Fitting a minibinder to a DUF4376 domain-containing protein

A tryptophan, the target's second-to-last residue, stands out at this binding site, which otherwise mixes small and branched nonpolar side chains with polar and acidic ones. The target is a DUF4376 domain-containing protein from Rhodobacterales, possibly a single domain of it, and the binder has 64 residues. All structures and binding outcomes here come from computation, not from measurement.

Target sequence: MPNIDLSQLVTAEDKATTARAAKYADLADLRWQRETGGLDLPDGLSVTTTREAQAQIASTVQNISAGLITEPVAWKLASGWADLTAAQITVIAGAVTDHVRCCFTAERNVAGQLAAQPGSLSGIDLDTIFGTAYAQAAQQWS

Starting binder: MSEDDLFEAMNYLFDLAFRRYPDASLDRIVRIVSRKHLRWFGRDDEETRRLARRALRRRGLKLD

Predicted structure:
Amino acid sequence: MPNIDLSQLVTAEDKATTARAAKYADLADLRWQRETGGLDLPDGLSVTTTREAQAQIASTVQNISAGLITEPVAWKLASGWADLTAAQITVIAGAVTDHVRCCFTAERNVAGQLAAQPGSLSGIDLDTIFGTAYAQAAQQWS
Amino acid sequence: MSEDDLFEAMNYLFDLAFRRYPDASLDRIVRIVSRKHLRWFGRDDEETRRLARRALRRRGLKLD
Repeated sequence: MPNIDLSQLVTAEDKATTARAAKYADLADLRWQRETGGLDLPDGLSVTTTREAQAQIASTVQNISAGLITEPVAWKLASGWADLTAAQITVIAGAVTDHVRCCFTAERNVAGQLAAQPGSLSGIDLDTIFGTAYAQAAQQWS
Repeated sequence: MSEDDLFEAMNYLFDLAFRRYPDASLDRIVRIVSRKHLRWFGRDDEETRRLARRALRRRGLKLD
């Protein structure tokens, strides 16, 4: 017992801290992949959700409201070109905003689960628990 | 957004909800659509309910 090497305990703690930080980085990357990975609507429209697309959708809604763009608006979707009404674009903007909210809500929820885990995080399947948290966030407000 | 714009957004939300939940009761569809409309575009609950009733009337539908 008196032979415990304190430098080895600090080293082991540093490795555990680094491993946990890596898991949180993996979680943030997963959230980014899901956030930017597109959104399928029930009417068959597949909306791109890259950060550029998110900004473009928001800008288009704003410009329609200001009278700078008139409907129908030619929109490039993942499946090809479509002519969208102001109502469609406005609802799509709401849906994309909600999708992004659900992604970040899910990340925060999963981060809380990781923080509650005192030991190794190596056995945790982020895809599964993120998917569950996302679905819960979507149900709360849909 | 004008009231006509808000009404057409309500109509599109109903179209999406009917496709997503083909077996849901009308009451559930109305709750889902009204929550989204109010949260995303709404100014107040009364306006949202008026627009939803108008969209239902256009479709010949009525809540029990």

Each mutation alters the binder, and each mutant is built on and compared with the working design, the best one so far.

Problem: Leu16, in the binder's first helix, rests against target Pro42 and Asp43. What does p.Leu16Asn do?

Solution: The mutant is expected to be a much weaker binder, and no reliable bound arrangement emerges. A polar amide probably cannot replace leucine's nonpolar contact with the proline ring.

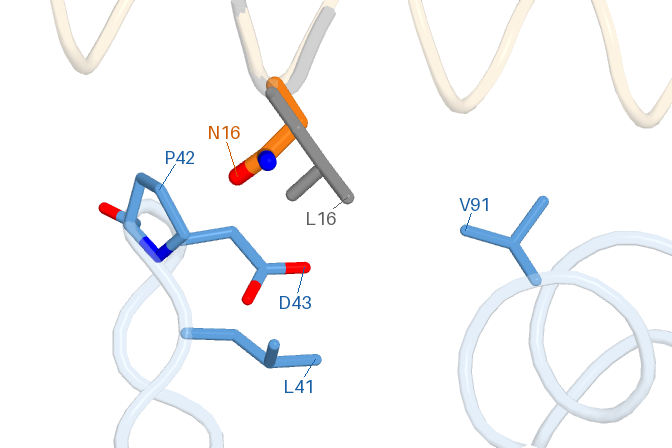
The p.Leu16Asn mutant is overlaid on the earlier pose near target Pro42 and Asp43, with the old side chain gray, the new one orange and target residues blue. Throughout, dashed lines are the polar contacts of just the one model drawn; only those that persist from model to model count as bonds in the text.

Problem: Binder Tyr12, in the first helix, hydrogen-bonds to target Asp43 and touches Gln88 and Val91, while binder Lys36, in the second, has no steady contact. How does p.Tyr12Asp/p.Lys36Asn fare?

Solution: The calculation strongly disfavors it and cannot place the binder confidently. Trading a ring for a negative charge near target Asp43 is a plausible cause, though the mutations are not separated.

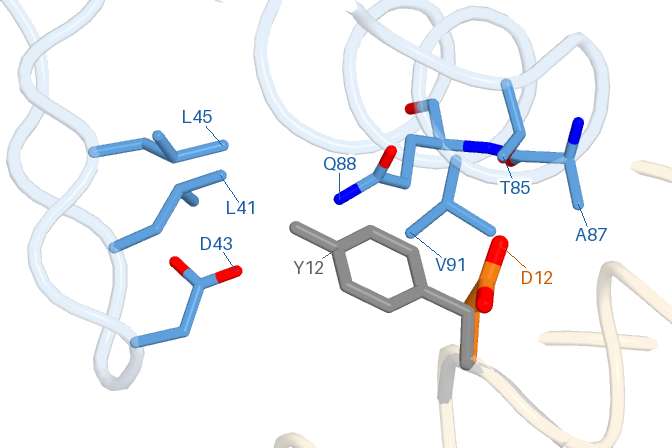
The p.Tyr12Asp change is overlaid on the earlier pose near target Asp43, Gln88 and Val91.

Problem: Binder Leu16 and Arg19, a helical turn apart, both touch target Pro42 and Asp43. What follows from p.Leu16Ile/p.Arg19Tyr?

Solution: A much stronger binder is expected, and this becomes the working design. The binder shifts, setting Ile16 against target Leu41, Pro42 and Ala95, and Tyr19 along target Asp40, Leu41 and Pro42. Binder Tyr12 leaves target Asp43 and meets Ile92, binder Ala17 reaches target Trp141, and binder Asp15 nears the like-charged target Asp43. Better nonpolar coverage of the target's strand may explain the gain, which belongs to the pair.

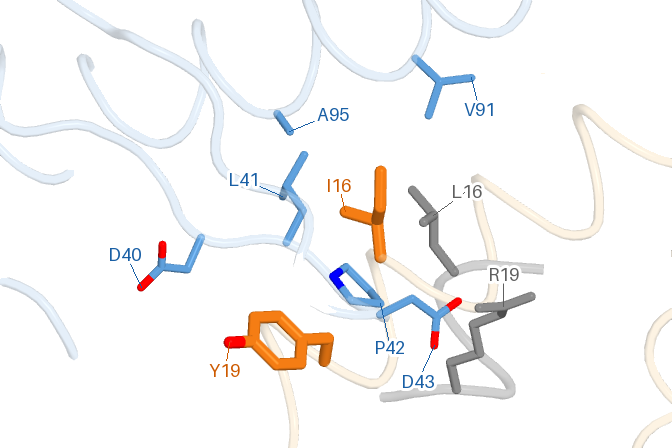
The p.Leu16Ile/p.Arg19Tyr changes appear with target Asp40, Leu41, Pro42 and Ala95.

Problem: Trp40, in the binder's second helix, now lies against target Thr90 and Val91. What happens with p.Trp40Tyr?

Solution: It is strongly disfavored by the calculation. The tyrosine touches target Thr90 and Gly94 but misses Val91. Binder Ala17 leaves target Trp141, and the binder's loop residue Tyr21 loses hydrogen bonds to target Asp98 and Trp141. The larger indole may help seat the whole binder.

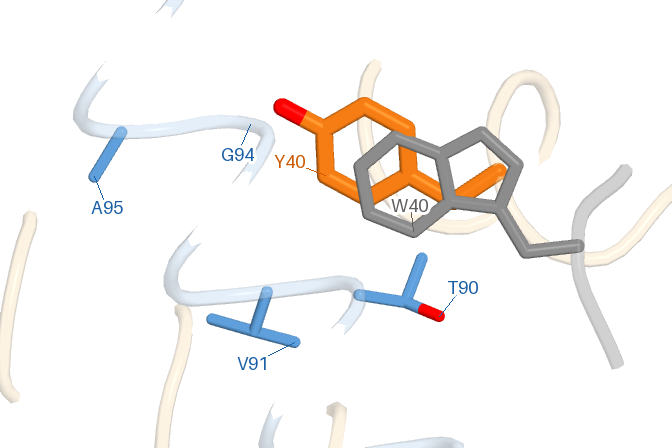
The p.Trp40Tyr change appears with target Thr90, Val91 and Gly94.

Problem: Binder Tyr12 now contacts target Val91 and Ile92. What is the effect of p.Tyr12Phe?

Solution: The mutant is expected to be a stronger binder and becomes the working design. The ring keeps those partners and adds target Leu45 and Gln88, although binder Tyr21 loses its hydrogen bond to target Trp141. With the bond to target Asp43 already gone, this largely nonpolar patch probably suits a ring without a hydroxyl.

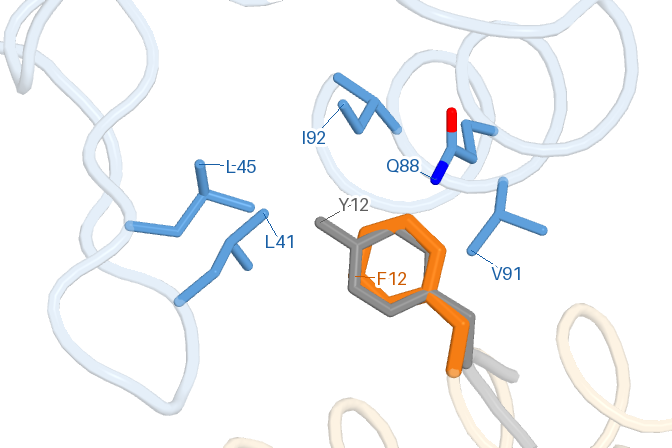
The p.Tyr12Phe change appears with target Leu45, Gln88, Val91 and Ile92.

Problem: Binder Ala17, in the first helix, touches target Trp141, and binder Trp40 touches target Thr90 and Val91. How does p.Ala17Trp/p.Trp40Ser compare?

Solution: Much weaker binding is expected, with no dependable model of the complex. Crowding at position 17, lost packing at position 40, or both could be responsible.

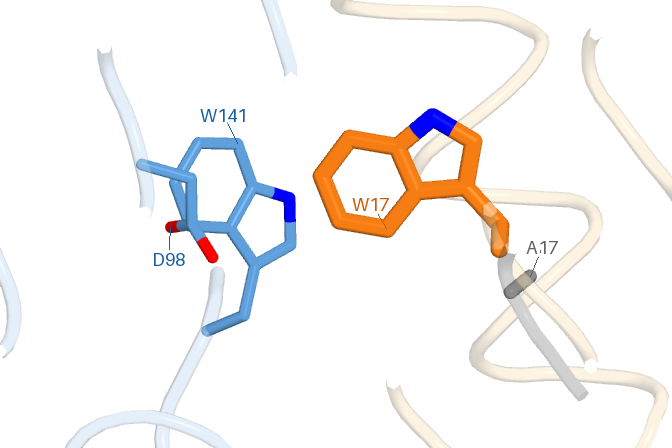
The p.Ala17Trp change appears with target Asp98 and Trp141.

Problem: Arg35, in the binder's second helix, only grazes target Ser142. What does p.Arg35Ser do?

Solution: Predicted binding is essentially unchanged, and the working design keeps arginine. Serine makes no lasting target contact, suggesting that this position contributes little.

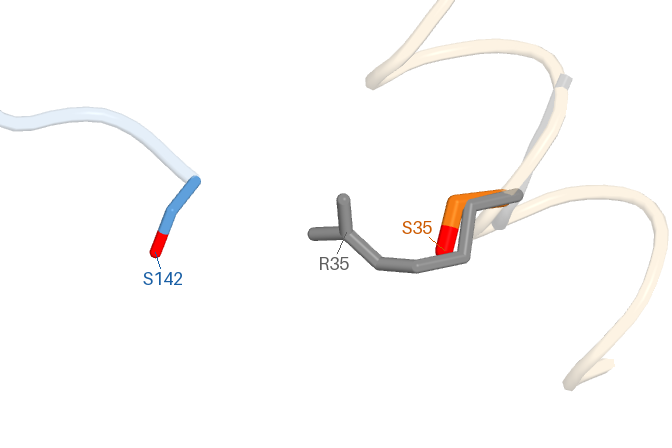
The p.Arg35Ser change appears with target Ser142.

Problem: Binder Asp15, in the first helix, touches target Pro42 near the negative Asp43, while binder Trp40 covers target Thr90 and Val91. What comes of p.Asp15Leu/p.Trp40Tyr?

Solution: The calculation strongly disfavors the pair. Leucine keeps target Pro42 without the charge conflict, but tyrosine again trades target Val91 for Gly94. Binder Ala17 and Tyr21 stop packing against target Trp141, and binder Arg20 leaves target His99. Since p.Trp40Tyr alone is costly in an earlier design, leucine's share is unclear.

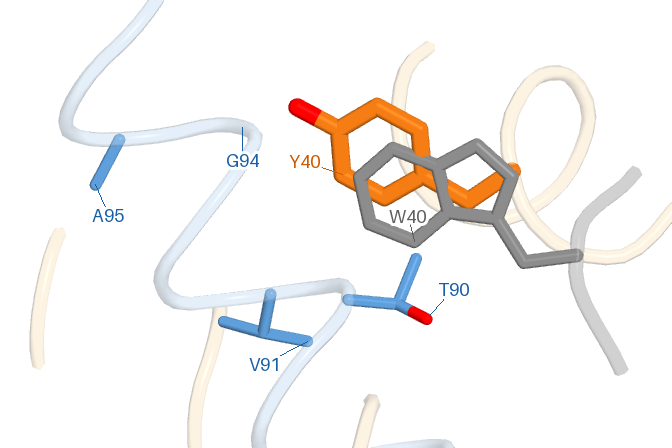
The p.Trp40Tyr change in this mutant appears with target Thr90, Val91 and Gly94.

Problem: Binder Phe12 contacts target Leu45, Gln88, Val91 and Ile92. Arg28, in the binder's second helix, hydrogen-bonds to the backbone of target Gln139 and Trp141. How does p.Phe12Ile/p.Arg28Tyr fare?

Solution: It is expected to be a much weaker binder. Isoleucine retains only target Gln88 and Val91, and tyrosine merely brushes target Gln139. Reduced packing and lost hydrogen bonds probably both contribute.

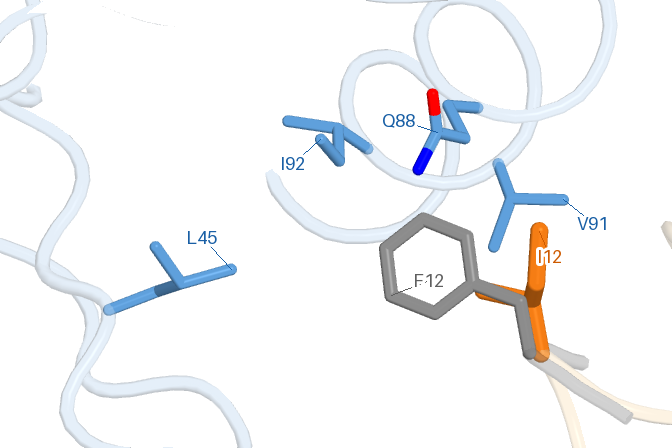
The p.Phe12Ile change appears with target Leu45, Gln88, Val91 and Ile92.

Problem: In the binder's second helix, Arg35 grazes target Ser142 and Phe41 rests on target Ala87, Thr90 and Val91. What follows from p.Arg35Gln/p.Phe41Leu?

Solution: This mutant is disfavored by the calculation. Glutamine has no steady partner, and binder Leu41 and Trp40 both lose target Val91. Given that position 35 tolerates serine, the missing ring is the likelier cause.

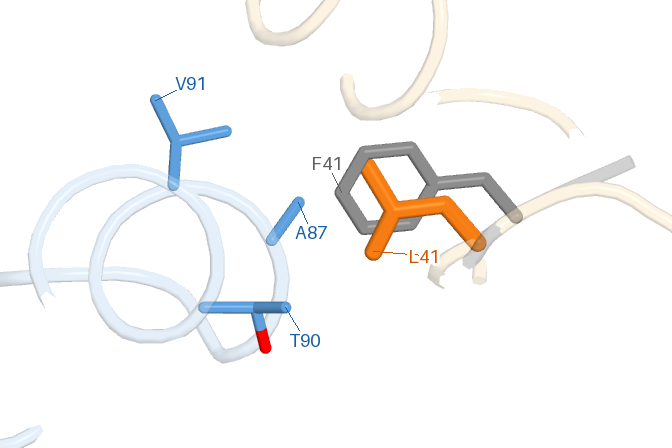
The p.Phe41Leu change appears with target Ala87, Thr90 and Val91.

Problem: Binder Ile16 and Tyr19 both touch target Leu41 and Pro42, and the isoleucine also reaches target Ala95. What happens with p.Ile16Tyr/p.Tyr19Phe?

Solution: A much weaker binder is expected. Binder Phe19 still covers the strand, but Tyr16 loses target Pro42, binder Phe12 loses target Leu45, and binder Arg20 loses target His99. Tyrosine may be too bulky at position 16, though neither mutation is tested alone.

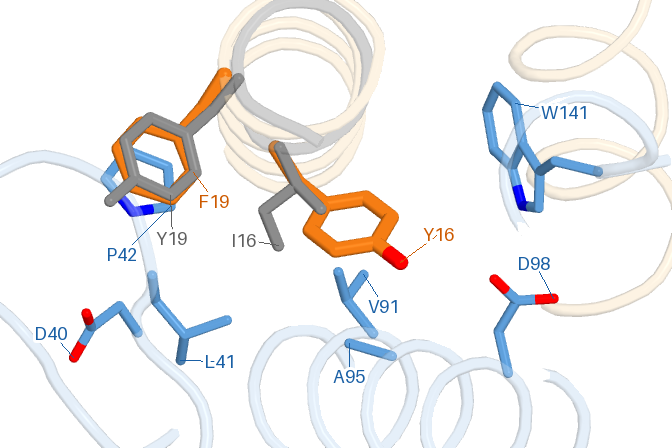
The p.Ile16Tyr/p.Tyr19Phe changes appear with target Asp40, Leu41, Pro42 and Ala95.

Problem: Binder Phe12 spans target Leu45, Gln88, Val91 and Ile92. What is the effect of p.Phe12Thr?

Solution: The calculation disfavors it. Threonine reaches only target Val91, and is probably too short to bridge the target's strand and helix.

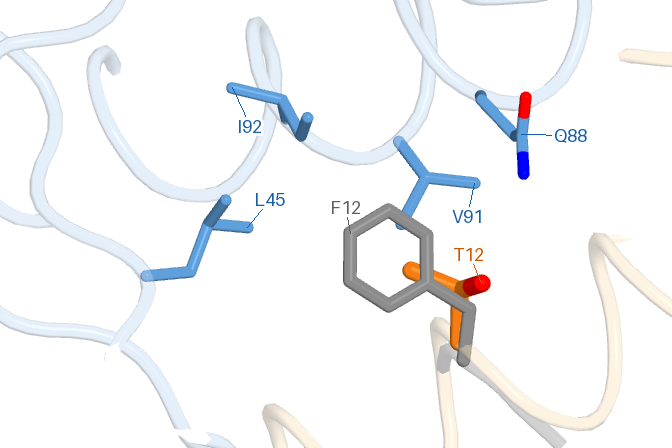
The p.Phe12Thr change appears with target Leu45, Gln88, Val91 and Ile92.

Problem: Binder Asp15 lies against target Pro42, close to the like charge of target Asp43. What does p.Asp15Val do?

Solution: The mutant is expected to be a much weaker binder. Valine keeps the proline contact, and binder Tyr19 and Tyr21 gain hydrogen bonds to the target's backbone. However, binder Ile16, Ala17 and Arg20 lose target Pro42, Trp141 and His99, respectively. The local contacts do not explain the outcome; valine's poor fit in helices may unsettle its neighbors.

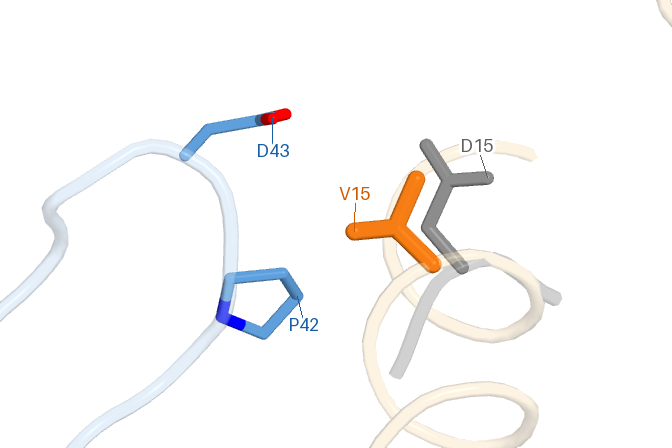
The p.Asp15Val change appears with target Pro42 and Asp43.

Problem: Binder Arg28 hydrogen-bonds to the backbone of target Gln139 and Trp141. How does p.Arg28Gly compare?

Solution: Weaker binding is expected. Glycine makes no steady contact, which suggests that arginine's long side chain helps tether the target's tail.

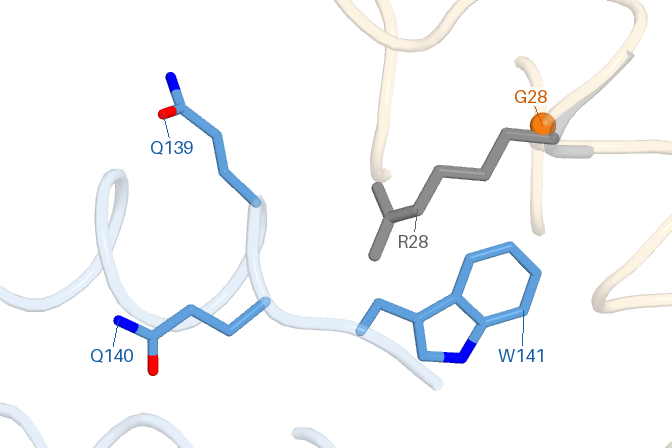
The p.Arg28Gly change appears with target Gln139, Gln140 and Trp141.

Problem: Binder Phe41 sits against target Ala87, Thr90 and Val91. What comes of p.Phe41Tyr?

Solution: It is disfavored by the calculation. Tyrosine gains a hydrogen bond to the backbone of target Ala87 but loses target Val91. The new bond apparently does not repay the lost nonpolar packing.

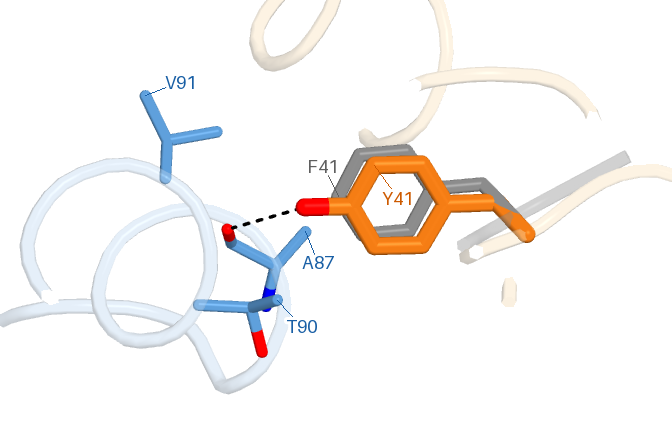
The p.Phe41Tyr change appears with target Ala87, Thr90 and Val91.

Problem: With binder Phe41 still on target Ala87, Thr90 and Val91, how does p.Phe41Met fare?

Solution: This mutant is expected to be a weaker binder. Methionine touches only target Thr90. Like leucine and tyrosine here, it misses target Val91, suggesting that a plain aromatic ring fits best.

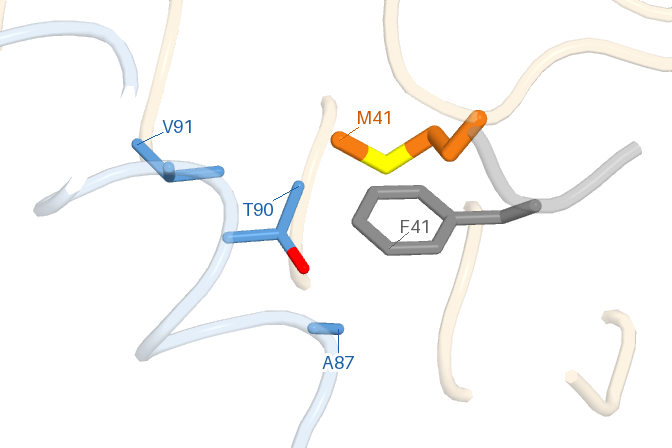
The p.Phe41Met change appears with target Ala87, Thr90 and Val91.

The best design overall carries p.Tyr12Phe/p.Leu16Ile/p.Arg19Tyr. It is expected to be a much stronger binder than the starting design, and its interface is modelled with confidence.

Final binder: MSEDDLFEAMNFLFDIAFYRYPDASLDRIVRIVSRKHLRWFGRDDEETRRLARRALRRRGLKLD

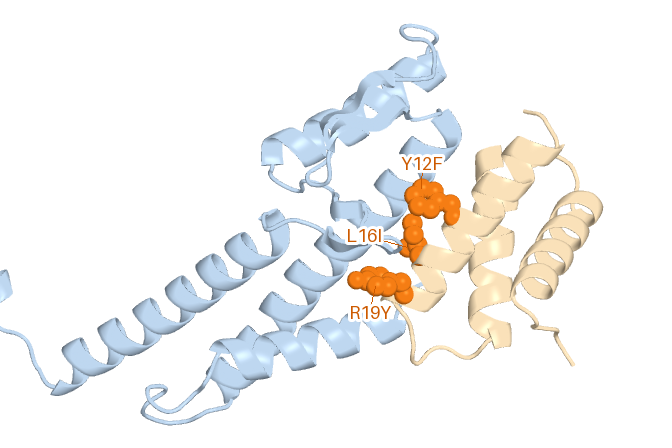
The final complex shows the target in pale blue and the binder in pale orange, with side chains that differ from the start as orange spheres.

The predictions favor a binder whose nonpolar face covers the target's Leu41 and Pro42 strand and its helix around Val91. On the binder's first helix, that means phenylalanine at 12 and the pairing of isoleucine at 16 with tyrosine at 19. On the second, it means tryptophan at 40 and phenylalanine at 41, both reaching target Val91.

The favored model also holds the target's tail through binder Arg28 and surrounds target Trp141 with binder Ala17, Tyr21, Ile32, Val33 and Lys36. Target Asp98 takes a salt bridge from binder Arg20 and a hydrogen bond from binder Tyr21. Among these residues, only Arg28 is tested alone.

Binder position 35 appears tolerant. The calculations argue against asparagine at 16, small side chains at 12, glycine at 28, and replacements at 40 or 41 that give up target Val91. They also favor keeping binder Asp15 over valine, despite the like charge nearby.